# Mutations in a nanobody against a Vibrio ANR family transcriptional regulator

The target was an ANR family transcriptional regulator from Vibrio: MARKYSAYQKYIELAEQAALLERLNEYSEASIYWAEAVVCLLDTRSANLDWAVCRAEFCQHWATRLNVKKEQTHGA

The starting nanobody, numbered sequentially along its chain, was: QWQLVESGGGLVQAGGSLRLSCTASGFTIPPLIMGWYRQTAGNEREWVALIFKLGTAKYADSVKGRFTISRDNAKNTVYLQMNSLKPEDTAVYYCTAIAPDSTGRLRQYWGQGTPVTVSS

Predicted complex (target, then binder):
């Protein structure tokens, strides 16, 4: 009984932290938490797997864009 | 037509090393995640490692410090460097990928597997 909740509980904690970091525009760090959330769900049939994978990619993509934008303003 | 092709499996003595490769082809875009599972006879597949397109890697506790996953996006190829191998690592190793299908929904795809035997 208790073991049923451990993977889901861990997912919830990771996803809540990731979402907080997204709201703070900390996309590099948020993507790390979403990647851990994906690991929690890999062997489940959870609909949340698609969500976690998409959020991880979204955050990785935005982290990359912010770095490119910095380089463009720096080197004209 | 998508394809995942594994190579590099074989027989090795305990303490030895192997490097597995898996090349993805036929996907509309490069897979978002590539990785490895393994399966022993009579058991469910067990996750080993995964790597995201931008290089973030995650490992099962049983292989941390011994296995390293890496990815060459230009070749759509993922590698698993397996060091300090133990007889418990004996399994069929399956490449996996997570990528959009033709409708845009993410699916998980599987290779045919490459056997690894670690003798004591």
């Amino acid at each position: 009984m208790a073991r049923k909740y451990s993977a889901y509980q861990k997912y919830i904690e990771l996803a809540e932290q990731a979402a907080l970091l997204e709201r703070l525009n900390e996309y590099s760090e948020a993507s790390i938490y979403w990647a851990e959330a994906v690991v929690c769900l890999l062997d489940t049939r959870s609909a949340n797997l698609d969500w976690a994978v998409c959020r991880a990619e979204f955050c990785q993509h935005w982290a990359t864009r912010l770095n490119v934008k910095k380089e463009q303003t720096h080197g004209a | 037509q998508w394809q995942l092709v594994e190579s590099g499996g074989g027989l090795v003595q305990a303490g030895g090393s192997l490097r597995l490769s898996c090349t993805a082809s036929g996907f509309t875009i490069p897979p978002l995640i590539m990785g490895w599972y393994r399966q022993t006879a009579g058991n469910e597949r067990e996750w080993v490692a995964l790597i995201f397109k931008l290089g973030t890697a995650k490992y099962a506790d049983s292989v941390k410090g011994r296995f390293t996953i890496s990815r060459d996006n230009a070749k759509n190829t993922v590698y698993l460097q397996m060091n300090s191998l133990k007889p418990e690592d004996t399994a069929v190793y399956y490449c996996t990928a997570i990528a959009p299908d033709s409708t845009g929904r993410l699916r998980q795809y599987w290779g045919q597997g490459t056997p690894v035997t670690v003798s004591s």

All structures and binding effects described here were predicted by computation, and none was measured in a laboratory.

## Step 1: Glycine in place of Leu50

With glycine in place of Leu50, in the binder's CDR2 loop, binding was predicted to suffer. Neither sequence could be placed reliably on the target, so no contact explained the loss. The starting design remained the parent sequence, the best so far and the basis for the next mutation.

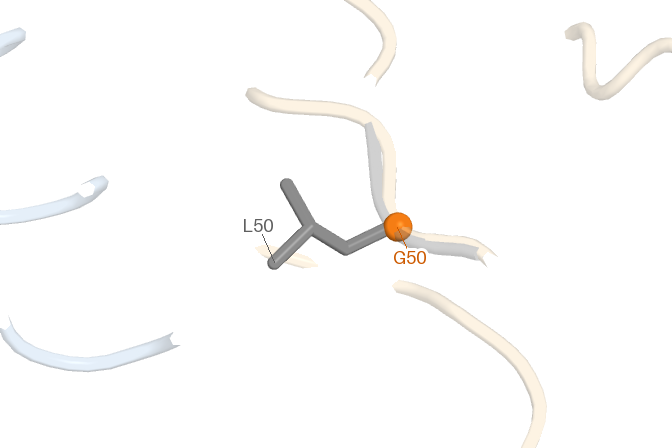
Glycine (orange) in place of Leu50 (gray), with the old binder laid onto the new pose and no target residue (blue in other close-ups) near enough to draw. Each close-up shows one of several predicted models, with close polar atoms joined by dashes; a bond that most other predictions lack is treated as absent in the text.

## Step 2: Histidine in place of Leu54

Against the parent sequence, the variant with histidine in place of Leu54, also in CDR2, was the weaker predicted binder. Histidine is more polar than leucine, but with both poses uncertain, the cause stayed open. The mutation was dropped.

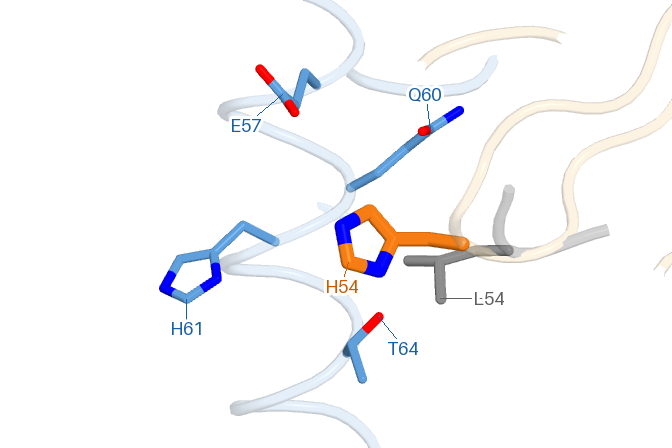
Histidine in place of Leu54, with target Glu57, Gln60, His61 and Thr64.

## Step 3: Serine in place of Phe52

Taken alone, serine in place of Phe52 was expected to loosen binding. CDR2 lost an aromatic ring, although no dependable pose showed what it had touched. The parent sequence stood.

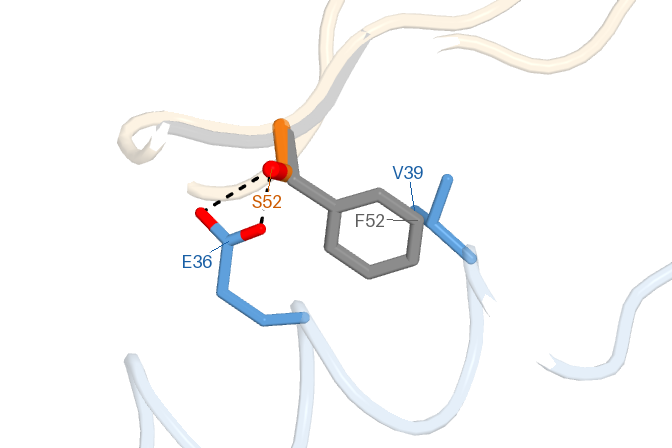
Serine in place of Phe52, with target Glu36 and Val39 and the old binder laid onto the new pose.

## Step 4: Leucine in place of Thr56

With leucine in place of Thr56, binding was predicted to improve. The previously uncertain complex took on a defined pose, in which this CDR2 leucine lay against the target's helical residues Ser31, Ala35 and Gln60. Its longer, nonpolar side chain probably covered surface that threonine could not. This variant became the parent sequence.

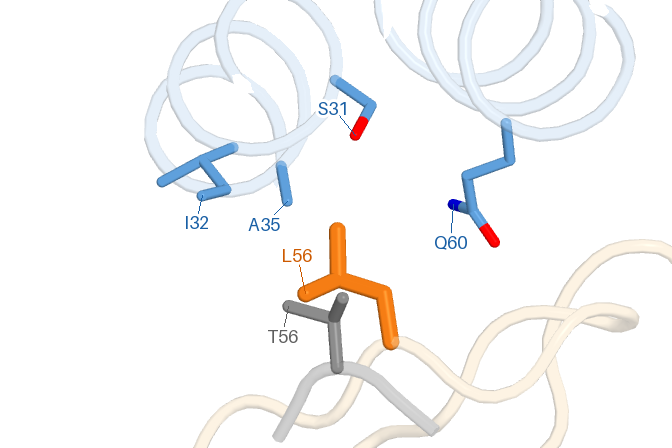
Leucine in place of Thr56, with target Ser31, Ile32, Ala35 and Gln60.

## Step 5: Tyrosine in place of Phe52

Beside the new parent sequence, the variant with tyrosine in place of Phe52 was a far weaker predicted binder. Phenylalanine had nestled among target Ala35, Val38, Ala56 and Gln60, whereas the variant lacked a reliable pose. This largely nonpolar site may have offered the added hydroxyl neither room nor a partner. Phe52 was retained.

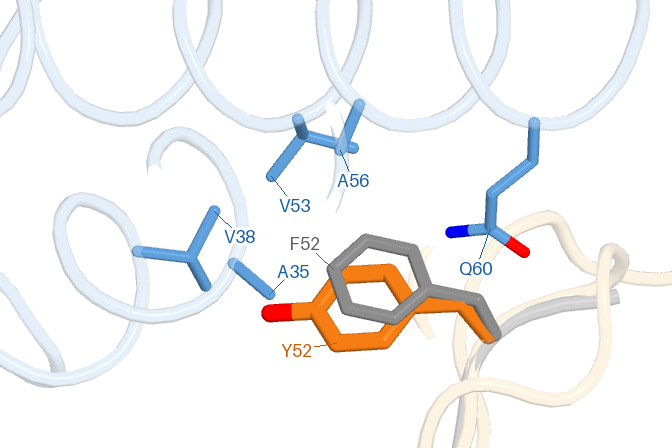
Tyrosine in place of Phe52, laid onto the parent's pose, with target Ala35, Val38, Val53, Ala56 and Gln60.

## Step 6: Threonine in place of Arg107

On its own, threonine in place of Arg107 was expected to leave binding about the same. This CDR3 arginine had only grazed target Arg45, and threonine made no lasting contact, so little seemed to be at stake. The mutation was not carried forward.

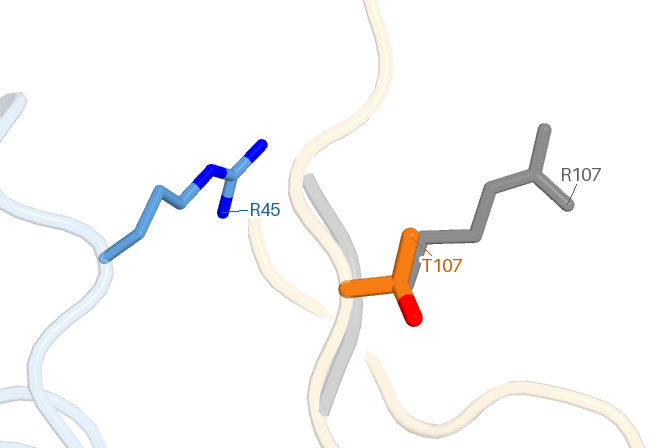
Threonine in place of Arg107, with target Arg45.

## Step 7: Serine in place of Leu56

With serine in place of Leu56, predicted binding was severely compromised. Leucine's packing against target Ser31, Ala35 and Gln60 gave way to an uncertain pose. Like the original threonine, serine was probably too short and polar for this patch. Leu56 stayed.

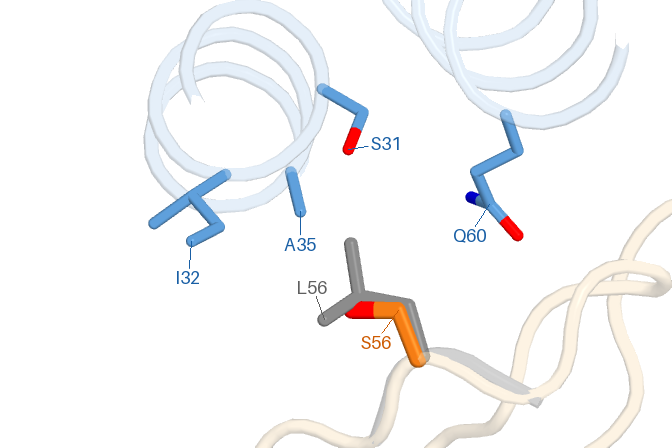
Serine in place of Leu56, laid onto the parent's pose, with target Ser31, Ile32, Ala35 and Gln60.

## Step 8: Threonine in place of Ile33

Compared with the parent sequence, the variant with threonine in place of Ile33 had far weaker computed binding. The CDR1 isoleucine had rested on target Val53, and without it the pose was unresolved. Both side chains branch at the beta carbon, which suggested that isoleucine's greater size and hydrophobicity mattered. The mutation was discarded.

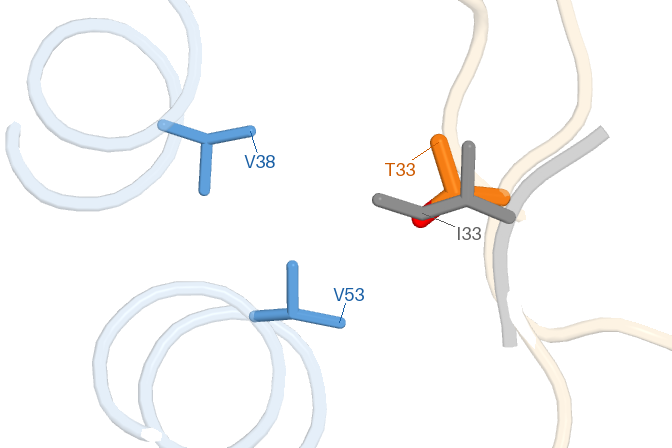
Threonine in place of Ile33, with target Val38 and Val53.

## Step 9: Tyrosine in place of Leu56

By itself, tyrosine in place of Leu56 was expected to weaken binding greatly. No trustworthy arrangement replaced leucine's contacts with target Ser31, Ala35 and Gln60. Extra bulk was apparently no substitute for fit, as a long, rigid ring cannot adopt leucine's shape. The parent sequence was kept.

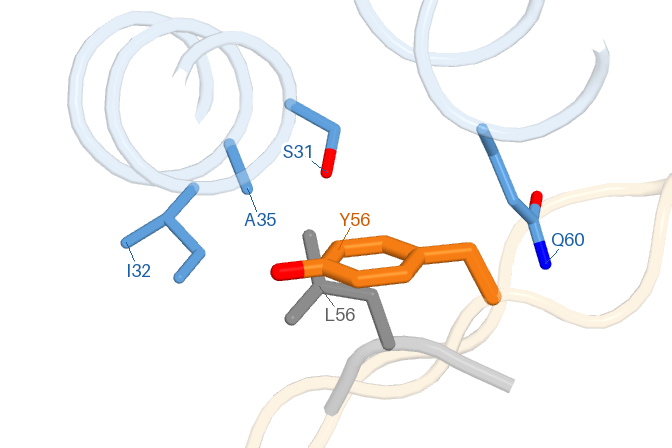
Tyrosine in place of Leu56, with target Ser31, Ile32, Ala35 and Gln60.

## Step 10: Asparagine in place of Leu50

With asparagine in place of Leu50, modelled binding fell sharply. Leucine had met Leu42 in a target loop, while the variant could not be placed with confidence. Asparagine is similar in size but polar, so this result, like the earlier one with glycine, was consistent with a need for nonpolar surface. Leu50 remained.

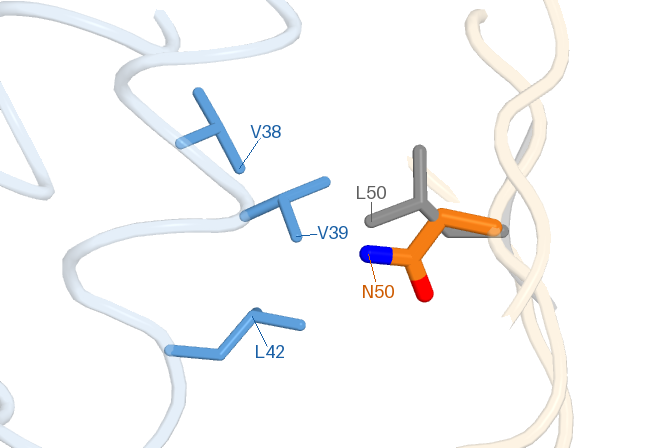
Asparagine in place of Leu50, laid onto the parent's pose, with target Val38, Val39 and Leu42.

## Step 11: Threonine in place of Phe52

Relative to the parent sequence, the variant with threonine in place of Phe52 was predicted to bind far more weakly. Its pose was uncertain, perhaps because threonine could not span target Ala35, Val38, Ala56 and Gln60 as the ring had. It was set aside.

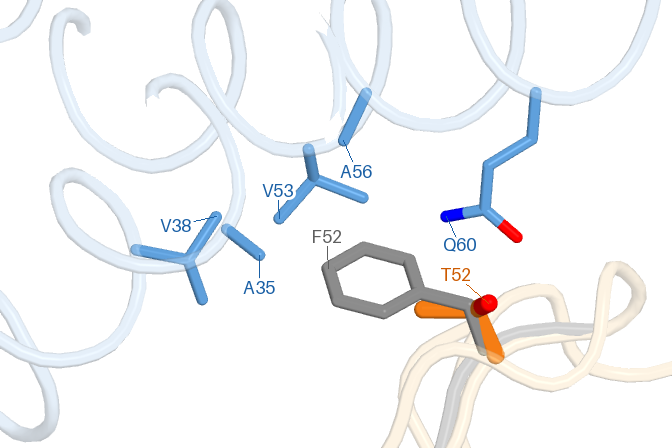
Threonine in place of Phe52, laid onto the parent's pose, with target Ala35, Val38, Val53, Ala56 and Gln60.

## Step 12: Leucine in place of Phe52

Taken alone, leucine in place of Phe52 was expected to give much looser binding. No dependable pose remained, although leucine is also nonpolar. The surface around target Ala35 and Ala56 therefore seemed to favor the reach and flat face of phenylalanine, which was kept.

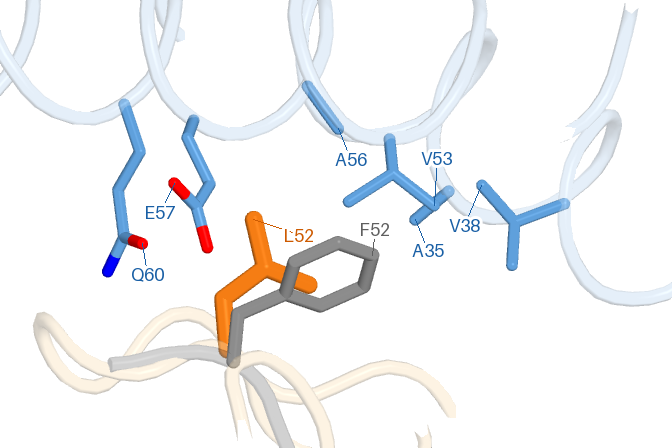
Leucine in place of Phe52, with target Ala35, Val38, Val53, Ala56, Glu57 and Gln60.

## Step 13: Serine in place of Phe52, alongside Leu56

With serine in place of Phe52, now in a binder carrying Leu56, predicted binding was greatly impaired. The variant's pose was again uncertain, but this time the parent sequence showed what was probably forfeited: the ring's packing against target Ala35, Val38, Ala56 and Gln60. The mutation was dropped.

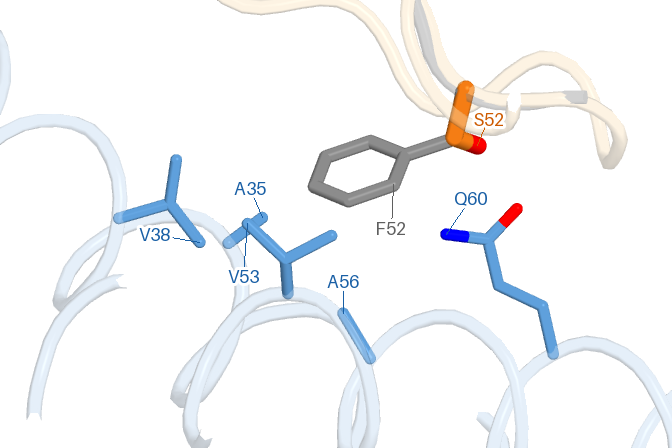
Serine in place of Phe52, laid onto the parent's pose, with target Ala35, Val38, Val53, Ala56 and Gln60.

## Step 14: Aspartate in place of Leu54

Against the parent sequence, the variant with aspartate in place of Leu54 was a much weaker predicted binder. Leucine had lain along target Gln60 and His61, and the variant had no settled placement. Even polar residues offer methylene groups and ring faces for packing, which may explain why leucine outperformed both aspartate and histidine. Leu54 stayed.

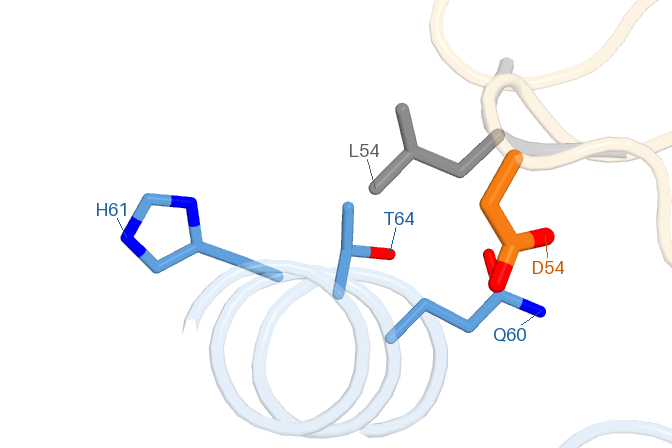
Aspartate in place of Leu54, with target Gln60, His61 and Thr64.

## Step 15: Histidine in place of Leu32

On its own, histidine in place of Leu32 was expected to tighten binding greatly. The CDR1 leucine had touched only target Val53. Histidine preserved that contact, packed against target Glu57 and formed a hydrogen bond to it. The gain plausibly came from a ring able to serve both a nonpolar neighbor and an acidic one. This variant became the parent sequence.

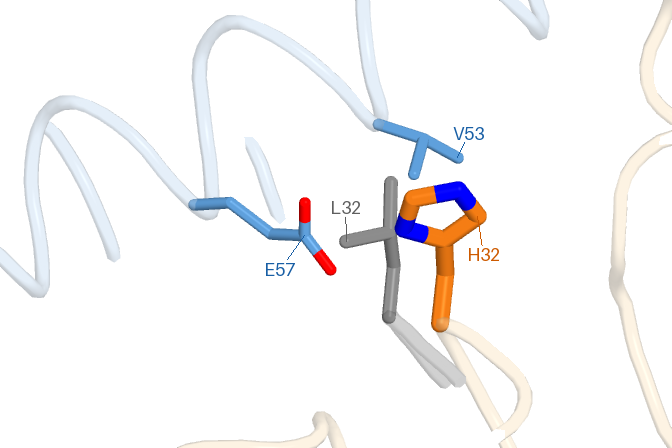
Histidine in place of Leu32, with target Val53 and Glu57.

## Step 16: Tryptophan in place of Phe52

With tryptophan in place of Phe52, binding was predicted to deteriorate steeply. Tryptophan kept the contacts with target Ala35, Val38 and Ala56, reached Glu57 and hydrogen-bonded to the backbone of Val53. Binder Lys53 also gained a salt bridge with target Glu57. These added contacts did not explain the loss, though the larger ring may have strained the fit. Phe52 was retained.

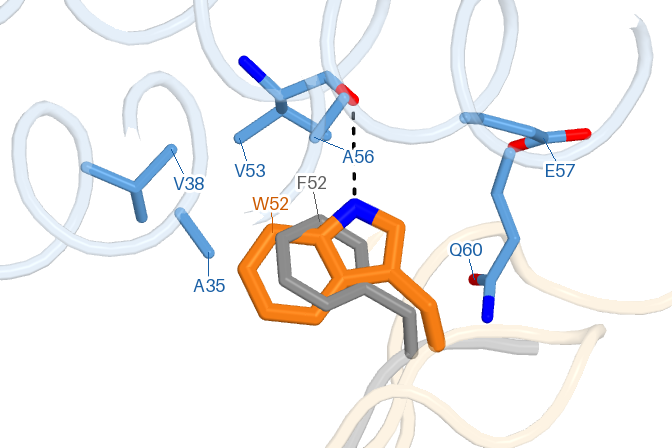
Tryptophan in place of Phe52, with target Ala35, Val38, Val53, Ala56, Glu57 and Gln60.

## Step 17: Leucine in place of Gln108

Compared with the parent sequence, the variant with leucine in place of Gln108 was the tighter predicted binder. The CDR3 glutamine had merely brushed target Leu42, whereas leucine packed against target Asp43. Elsewhere, binder Arg105 gained a salt bridge with target Asp50, while binder Tyr37 and Phe52 lost contact with target Asp43 and Val38, respectively. The benefit may thus have reflected both local packing and a shift in the interface. The mutation was kept.

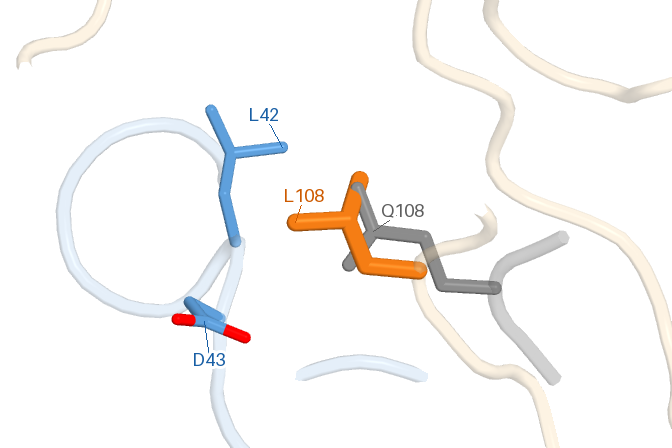
Leucine in place of Gln108, with target Leu42 and Asp43.

## The resulting design and the target's preferences

The best design combined leucine in place of Thr56, histidine in place of Leu32 and leucine in place of Gln108. Its interface was confidently modelled, and it was predicted to bind far better than the starting nanobody.

Its sequence was: QWQLVESGGGLVQAGGSLRLSCTASGFTIPPHIMGWYRQTAGNEREWVALIFKLGLAKYADSVKGRFTISRDNAKNTVYLQMNSLKPEDTAVYYCTAIAPDSTGRLRLYWGQGTPVTVSS

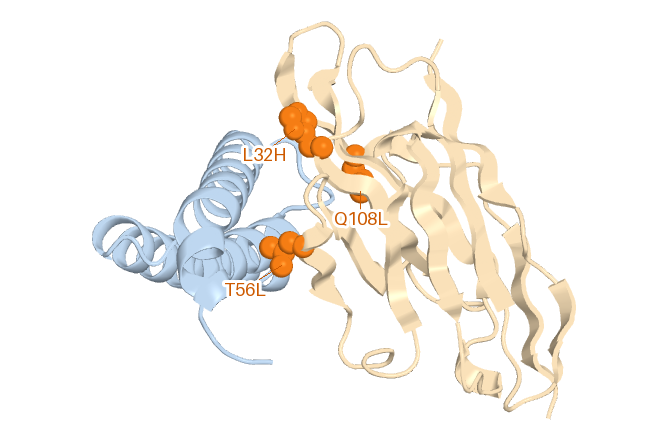
The whole final complex, with the target pale blue, the binder pale orange and the side chains that differ from the start as orange spheres.

The predictions favored a closely fitted, nonpolar CDR2. Binder Leu50 met target Leu42, while binder Phe52, Leu54 and Leu56 covered the helical surface around target Ala35, Ala56, Gln60 and His61. In CDR1, they favored histidine at position 32, able to pack and hydrogen-bond to target Glu57. Isoleucine was preferred to threonine at position 33, although it was not among the final contacts. In CDR3, leucine was preferred to glutamine at position 108, and position 107 tolerated threonine.

Other contacts were modelled but never tested by mutation. Binder Tyr37, Trp47 and Ile98 gathered around target Leu42, and binder Leu106 lay against target Asp50 and Val53. Binder Lys58 and Arg105 formed salt bridges with target Glu36 and Asp50, respectively.

The predictions argued against small or polar replacements for the CDR2 leucines, and against tyrosine at position 56. At position 52, they favored phenylalanine over every alternative tried, whether smaller, more polar or larger, even one that made more contacts.